# Mutating a minibinder against the UPF0235 protein DPC56_07235

The binder covers a helix, a strand and an adjoining loop of DPC56_07235, a UPF0235 protein from Methanobacteriales. This surface consists largely of isoleucines bordered by lysines. All structures and outcomes here are model predictions, with no experiment behind them.

Target sequence: MGIREDSDGVLVDIEVSVGSSKFEIGDYNPWRERLEVKVKSPPSKGKANKELIKEFSNIFEKEVKIIHGIKSPYKTLRIKKINKSDFIKKLKLEKVIKRGSA

Starting binder: MKLIDLSEEEAEELLLLFEMLEIDLEKEGMSDEEIEEFLKGFAEEFMENYPKVIMEYFENKEDVKIDEKFQDLIQEIGKEYYKRKYGQ

A model of the two together, with the target as the first chain:
Amino acid sequence: MGIREDSDGVLVDIEVSVGSSKFEIGDYNPWRERLEVKVKSPPSKGKANKELIKEFSNIFEKEVKIIHGIKSPYKTLRIKKINKSDFIKKLKLEKVIKRGSA
Amino acid sequence: MKLIDLSEEEAEELLLLFEMLEIDLEKEGMSDEEIEEFLKGFAEEFMENYPKVIMEYFENKEDVKIDEKFQDLIQEIGKEYYKRKYGQ
């Protein structure tokens, strides 16, 4: 499952597209088990990583880390001090997750 | 007294981790050249003082607890390094 929780918060697996006109958290892809994310940053890996942390931290008002995939478009983020239900509600993923749940 | 023996791939990843410092160096008015020099100096100091932690990270990259501890240490040491160079 690409969205999971533990005692330290929520872990989410994402797939990043660079060079977009705006930052956008897209849909959850149940085949890839990843949340699609578009960033404005150019293909520079460091700039994309900083944008991800900034934007997710602003949305959830929590500390965010990239715990896997520093050099890859396939990354795992931790958002601290939230649960999975709140994460799903905040991003309005209730229908997508239920339909893609396996 | 020796630098850790990192591959080019590992060294690149380590530099990317250092670039994620919470200090917004661009908003502090630093040019691209100044930012590059800051990150080089920080990387050298971190590699000299924490070589075992770096090796543990690369040997155990699938362990979330090791990754998070490593990132916390980078932030802590990076903030202290910035204060020593530019702050009070």

Binder helix 1 lies against target I53, I70 and K71, while helix 4 meets the target strand around I67. Each mutant is built from and compared with the template, the best design so far.

## 1. E62W, D67E and E68Q

Binder E62 grazes target H68, and D67 rests on target I67. Binder E68 touches target K65 and I67 and forms a salt bridge with R78. Put simply, these mutations are predicted to loosen binding. The mutant cannot be placed reliably, but losing the charge that pairs with R78 may contribute.

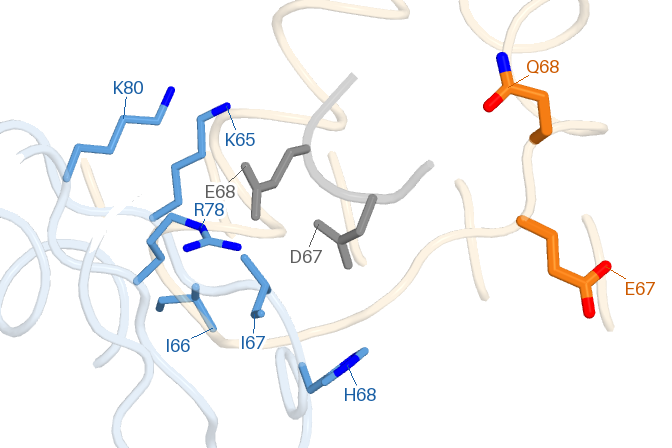
E68Q and D67E on the template pose near target I67 and R78, with old side chains gray, new ones orange and target residues blue. Here and below, any dashes link polar atoms that lie close in one sampled model; only those that persist from model to model count as bonds in the text.

## 2. L17F, E62L and E68K

Binder L17 contacts target I70, E62 skims target H68, and E68 pairs with target R78. With these mutations, modelled binding appears diminished. The pose is uncertain, though target R78 could repel a lysine at binder position 68.

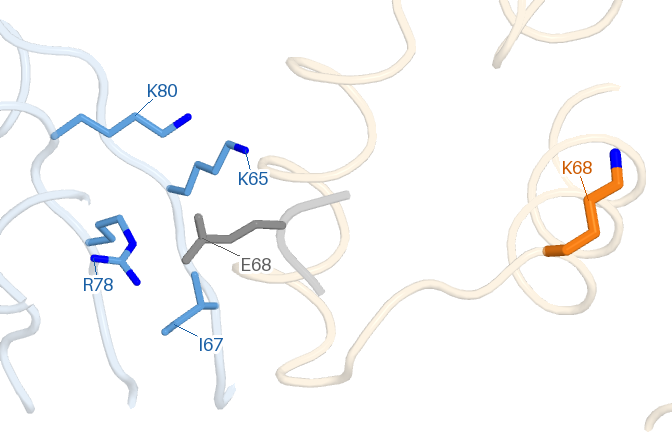
E68K on the template pose near target I67 and R78.

## 3. E9D and K61R

Binder E9 and K61 make backbone hydrogen bonds to target K71 and H68, respectively. This form is predicted to grip the target less tightly. Both charges are conserved, and no dependable structure explains the decline.

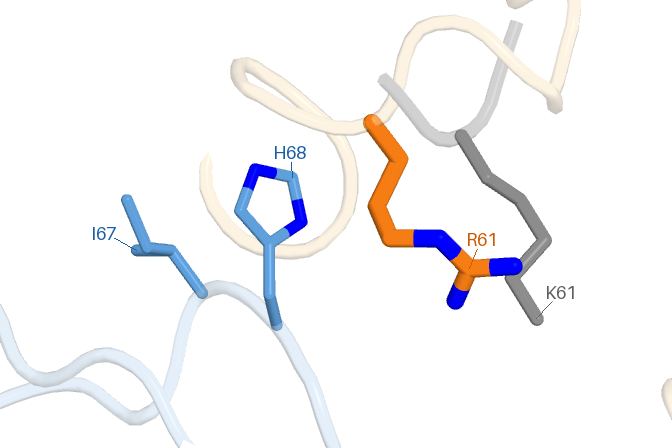
K61R on the template pose beside target I67 and H68.

## 4. E22Y and E26D

Neither of these helix 1 glutamates steadily contacts the target. Relative to the template, computed binding deteriorates. The mutant's placement is unresolved, as is the cause.

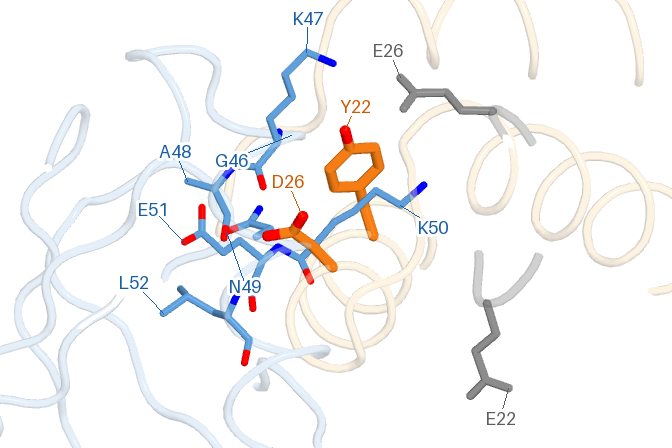
E22Y and E26D on the template pose near target N49 and K50.

## 5. E62Q and D72W

Binder E62 brushes target H68, while D72 forms a salt bridge with target K65 near target E63. The predicted effect on binding is detrimental. No clear pose emerges, but tryptophan's inability to keep that bridge may matter.

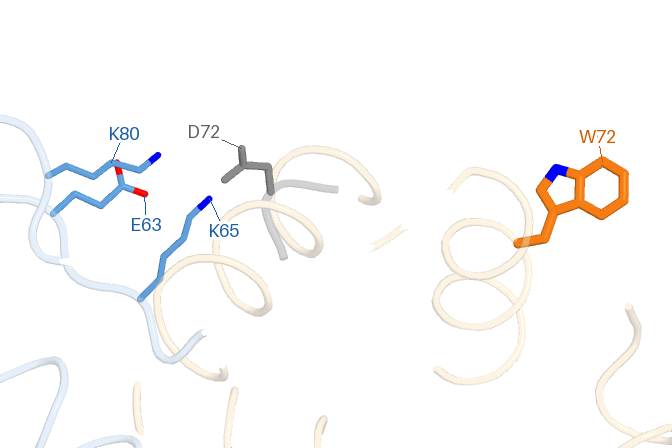
D72W on the template pose near target E63 and K65.

## 6. E13F, E19D and E68D

Binder E13 lies against target I70 and K71, E19 grazes target G46 and K50, and E68 pairs with target R78. In short, the mutant is expected to stick less tightly. Its contacts are uncertain; phenylalanine may fit poorly, or the aspartates may lack reach.

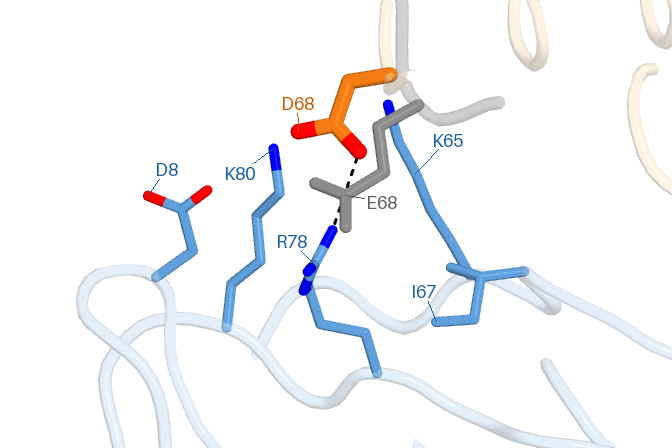
E68D near target D8, I67 and R78.

## 7. E13D and E26N

Binder E13 touches target I70 and K71, whereas E26 has no steady partner. In the presence of both mutations, predicted binding appears reduced. The model settles on no pose, though a shorter residue 13 might miss the target loop.

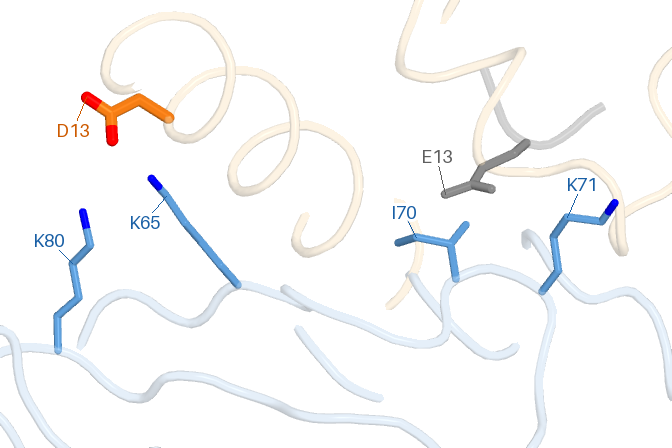
E13D on the template pose near target I70 and K71.

## 8. E9Q, E13D and K65H

Binder E9 and E13 both meet target K71, while the binder's own K65 makes no lasting contact. This form holds the target less tightly in the model. Its geometry is unreliable, but removing one acid and shortening another near K71 could weaken attraction.

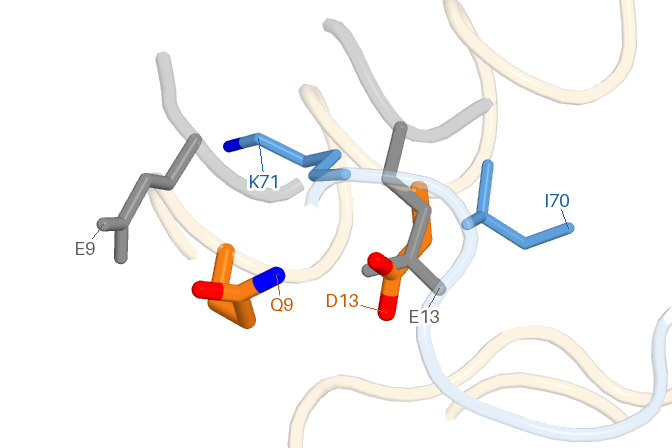
E9Q and E13D on the template pose beside target I70 and K71.

## 9. E9D and D67V

Binder E9 makes a backbone hydrogen bond to target K71, and D67 sits against target I67. Relative to the template, still the starting design, predicted binding improves greatly, and both mutations are carried forward.

Binder D9 keeps the hydrogen bond and adds a salt bridge to target K71. Binder V67 meets target I67 with a nonpolar side chain, probably avoiding the cost of stripping water from a charge. E9D also appears in the weaker mutant 3, so it guarantees no gain, and neither mutation is tested alone.

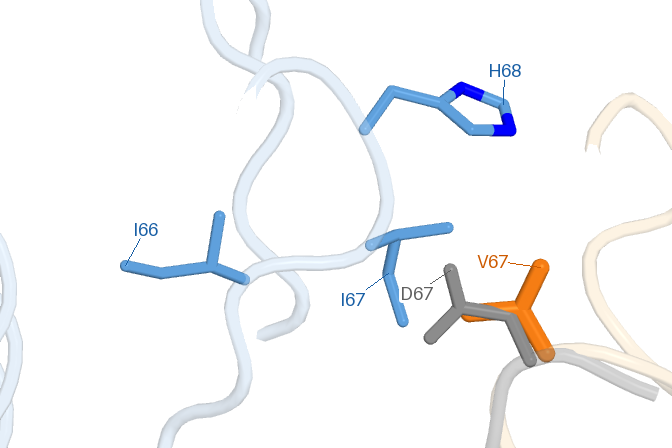
D67V beside target I66, I67 and H68.

## 10. K61E and E68W

Binder K61 has a backbone hydrogen bond to target H68, and E68 contacts target I67 and R78. The computed effect on binding is strongly detrimental. No trustworthy pose results, but loss of the R78 salt bridge is again plausible as a cause.

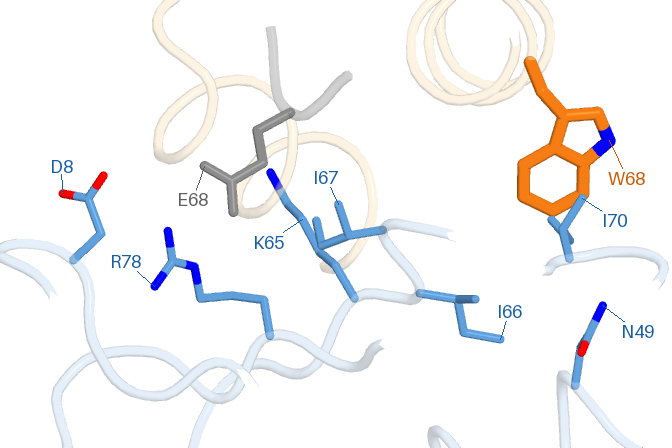
E68W on the template pose near target I67 and R78.

## 11. E62I and E68R

Binder E62 lightly touches target H68, while E68 lies near target D8 and pairs with R78. Put simply, this binder is predicted to stick far less tightly. Its position is undetermined; repulsion from R78 may outweigh any attraction to D8.

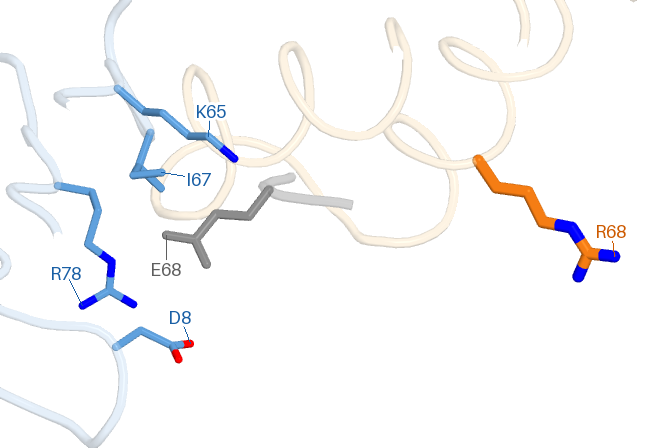
E68R on the template pose near target D8 and R78.

## 12. E13D and E22K

Binder E13 rests on target I70 and K71, and in this template E22 lies near the like-charged target E63. With these mutations, modelled binding appears greatly diminished. Neither new residue holds a steady contact, binder M20 leaves target N49, and binder D72 moves away from target E63. As in mutants 7 and 8, aspartate may be too short at position 13, although E22K could share the blame.

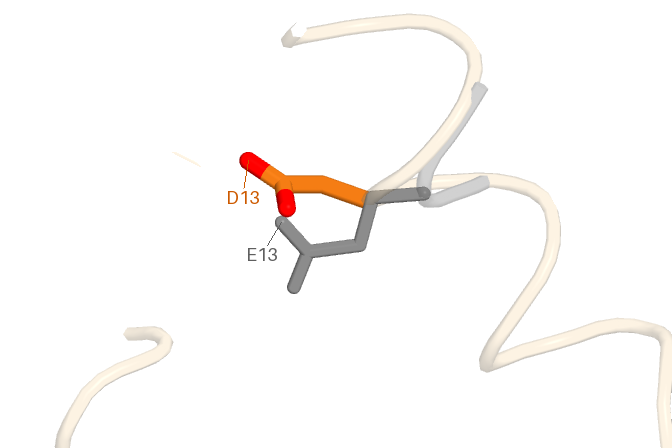
E13D, with the template laid onto the mutant's pose.

## 13. E62S and D72W

Binder E62 skims target H68, and D72 pairs with target K65. This form is expected to grip far less tightly. It cannot be positioned with confidence, but like mutant 5 it gives up the acid facing K65, a possible cause.

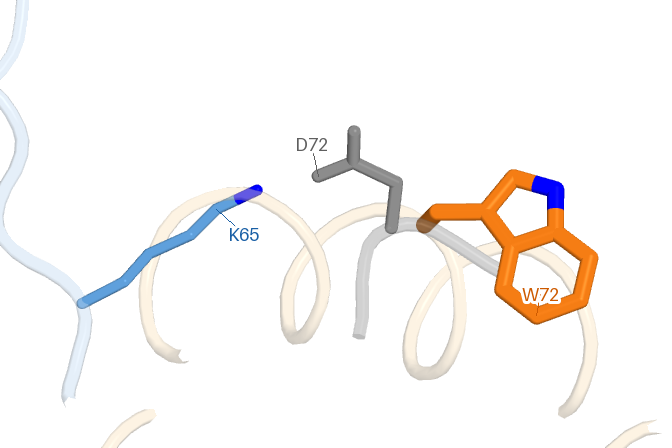
D72W on the template pose beside target K65.

## 14. I4R and K61R

Of these two binder loop residues, I4 has no steady target contact and K61 makes a backbone hydrogen bond to target H68. Predicted binding improves, and this mutant becomes the template. R61 keeps that bond and R4 gains no partner, so the contacts do not explain the gain.

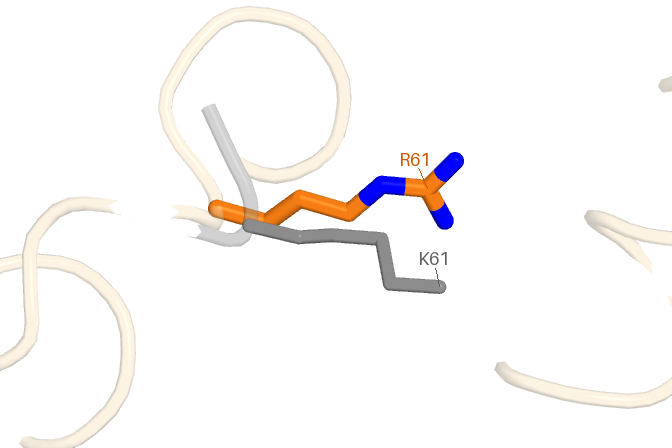
Close-up of K61R in the binder.

## 15. E68Y and D72Q

Binder E68 and D72 form salt bridges with target R78 and K65, respectively. The predicted effect on binding is severely detrimental. No reliable complex emerges, possibly because neutral side chains leave helix 4 without either ion pair.

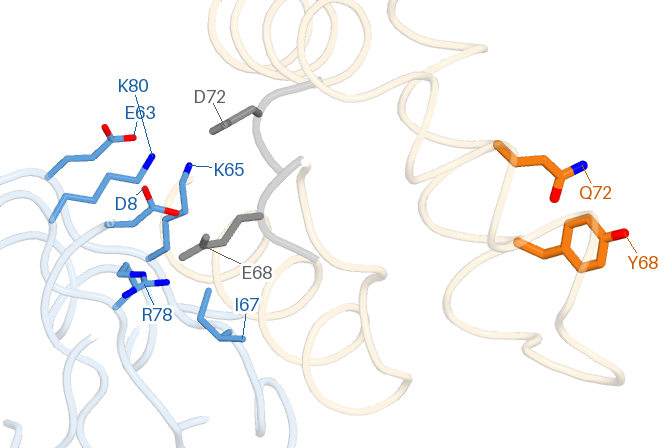
E68Y and D72Q on the template pose near target K65 and R78.

## 16. M20L, R61P and I77E

Binder M20 contacts target N49, I53 and I66, R61 bonds to target H68, and I77 has no steady partner. In short, the mutant is predicted to stick more tightly, and all three mutations are kept.

Binder L20 retains target N49 and I53, and P61 preserves the backbone hydrogen bond. Binder E13 gains contact with target K71, and binder I23 with target K50 and K54. Leucine may seat helix 1 better, and proline may stiffen the loop, but the three contributions cannot be separated.

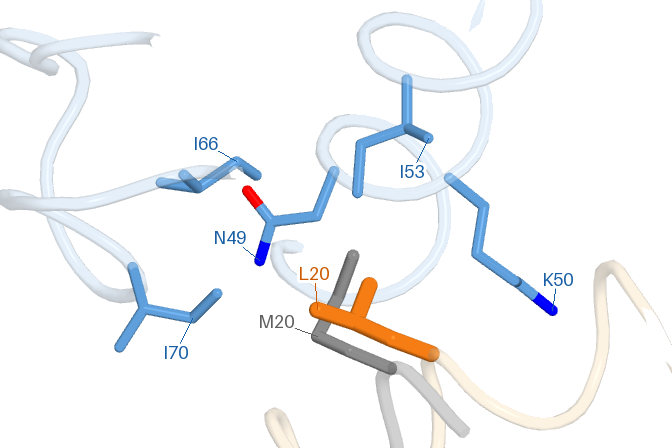
M20L near target N49, I53 and I66.

## 17. D9E, L20V and D72T

Binder D9 and D72 pair with target K71 and K65, while L20 lies against target N49 and I53. With these mutations, computed binding appears diminished. Both salt bridges disappear: E9 keeps only its backbone hydrogen bond, and T72 scarcely reaches target K65. The smaller V20 touches only target I53. Any of these losses could contribute.

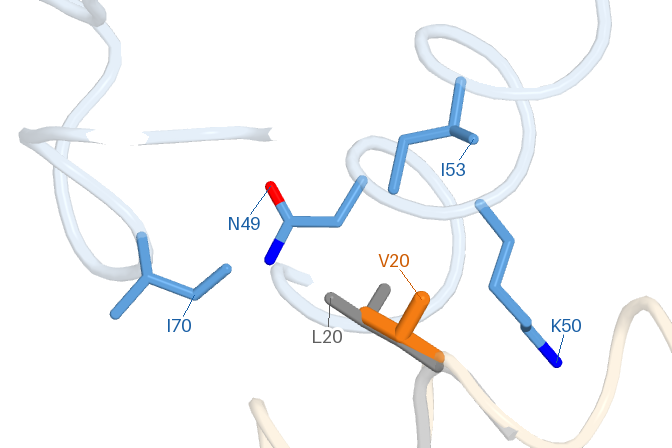
L20V near target N49 and I53.

## 18. L16D and E19Q

Binder L16 nestles among target K45, I70 and K71, and E19 grazes target G46 and K50. This form is predicted to grip much less tightly. D16 retains only target I70, while Q19 remains peripheral. Placing a short, charged side chain against isoleucine is the likelier cause.

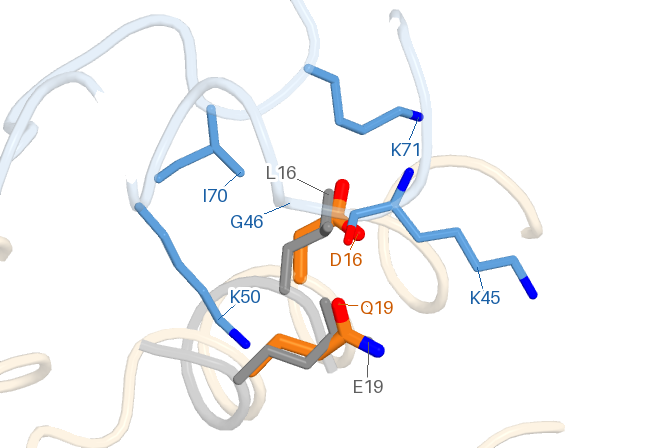
L16D and E19Q near target K45, K50, I70 and K71.

## 19. I23L, M55E and L73A

Binder I23 touches target K50, I53 and K54; M55 and L73 make no steady target contact. Predicted binding persists about unchanged, and the template is retained. L23 keeps target K50 and I53, but its contact with target K54 is lost, as is the salt bridge from binder E26 to that lysine. This edge of the site may tolerate some change.

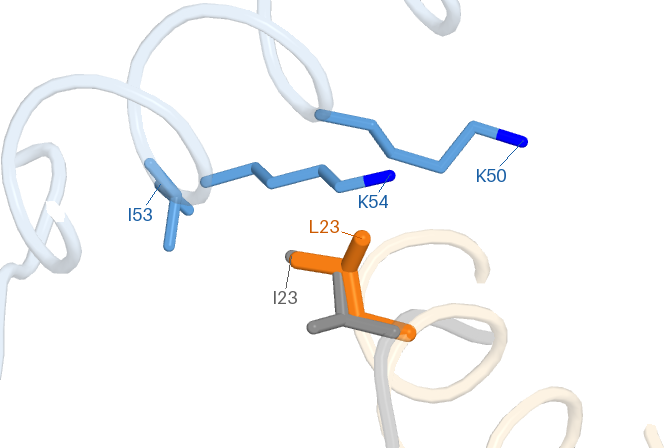
I23L beside target K50, I53 and K54.

## The best design and what the target favors

Mutant 16 is the best design, with far better predicted binding than the start and a confidently modelled interface. It carries I4R, E9D, M20L, K61P, D67V and I77E.

Final binder: MKLRDLSEDEAEELLLLFELLEIDLEKEGMSDEEIEEFLKGFAEEFMENYPKVIMEYFENPEDVKIVEKFQDLIQEEGKEYYKRKYGQ

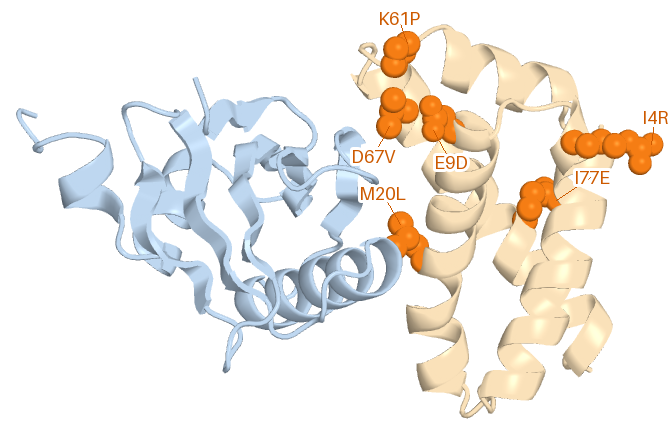
The final complex, with the target pale blue, the binder pale orange and side chains that differ from the start as orange spheres.

The predictions favor a nonpolar center: binder L16 and L17 on target I70, L20 and I23 on target I53, and V64 and V67 on target I67. Around it, they favor acids facing the target's positive charges. Binder D9 pairs with target K71, E12 with K45 and K71, E22 with K50, E26 with K54, E68 with R78, and D72 with K65. Binder E13 appears to need its length to reach the target loop. Binder Q71 hydrogen-bonds to the backbone of target I66, while position 61 keeps its backbone bond to target H68 as lysine, arginine or proline.

Because every mutant combines mutations, preferences at single positions remain inferences. With that limit, the predictions argue against charging binder position 16, shortening E13 or L20, and replacing the acids E68 and D72.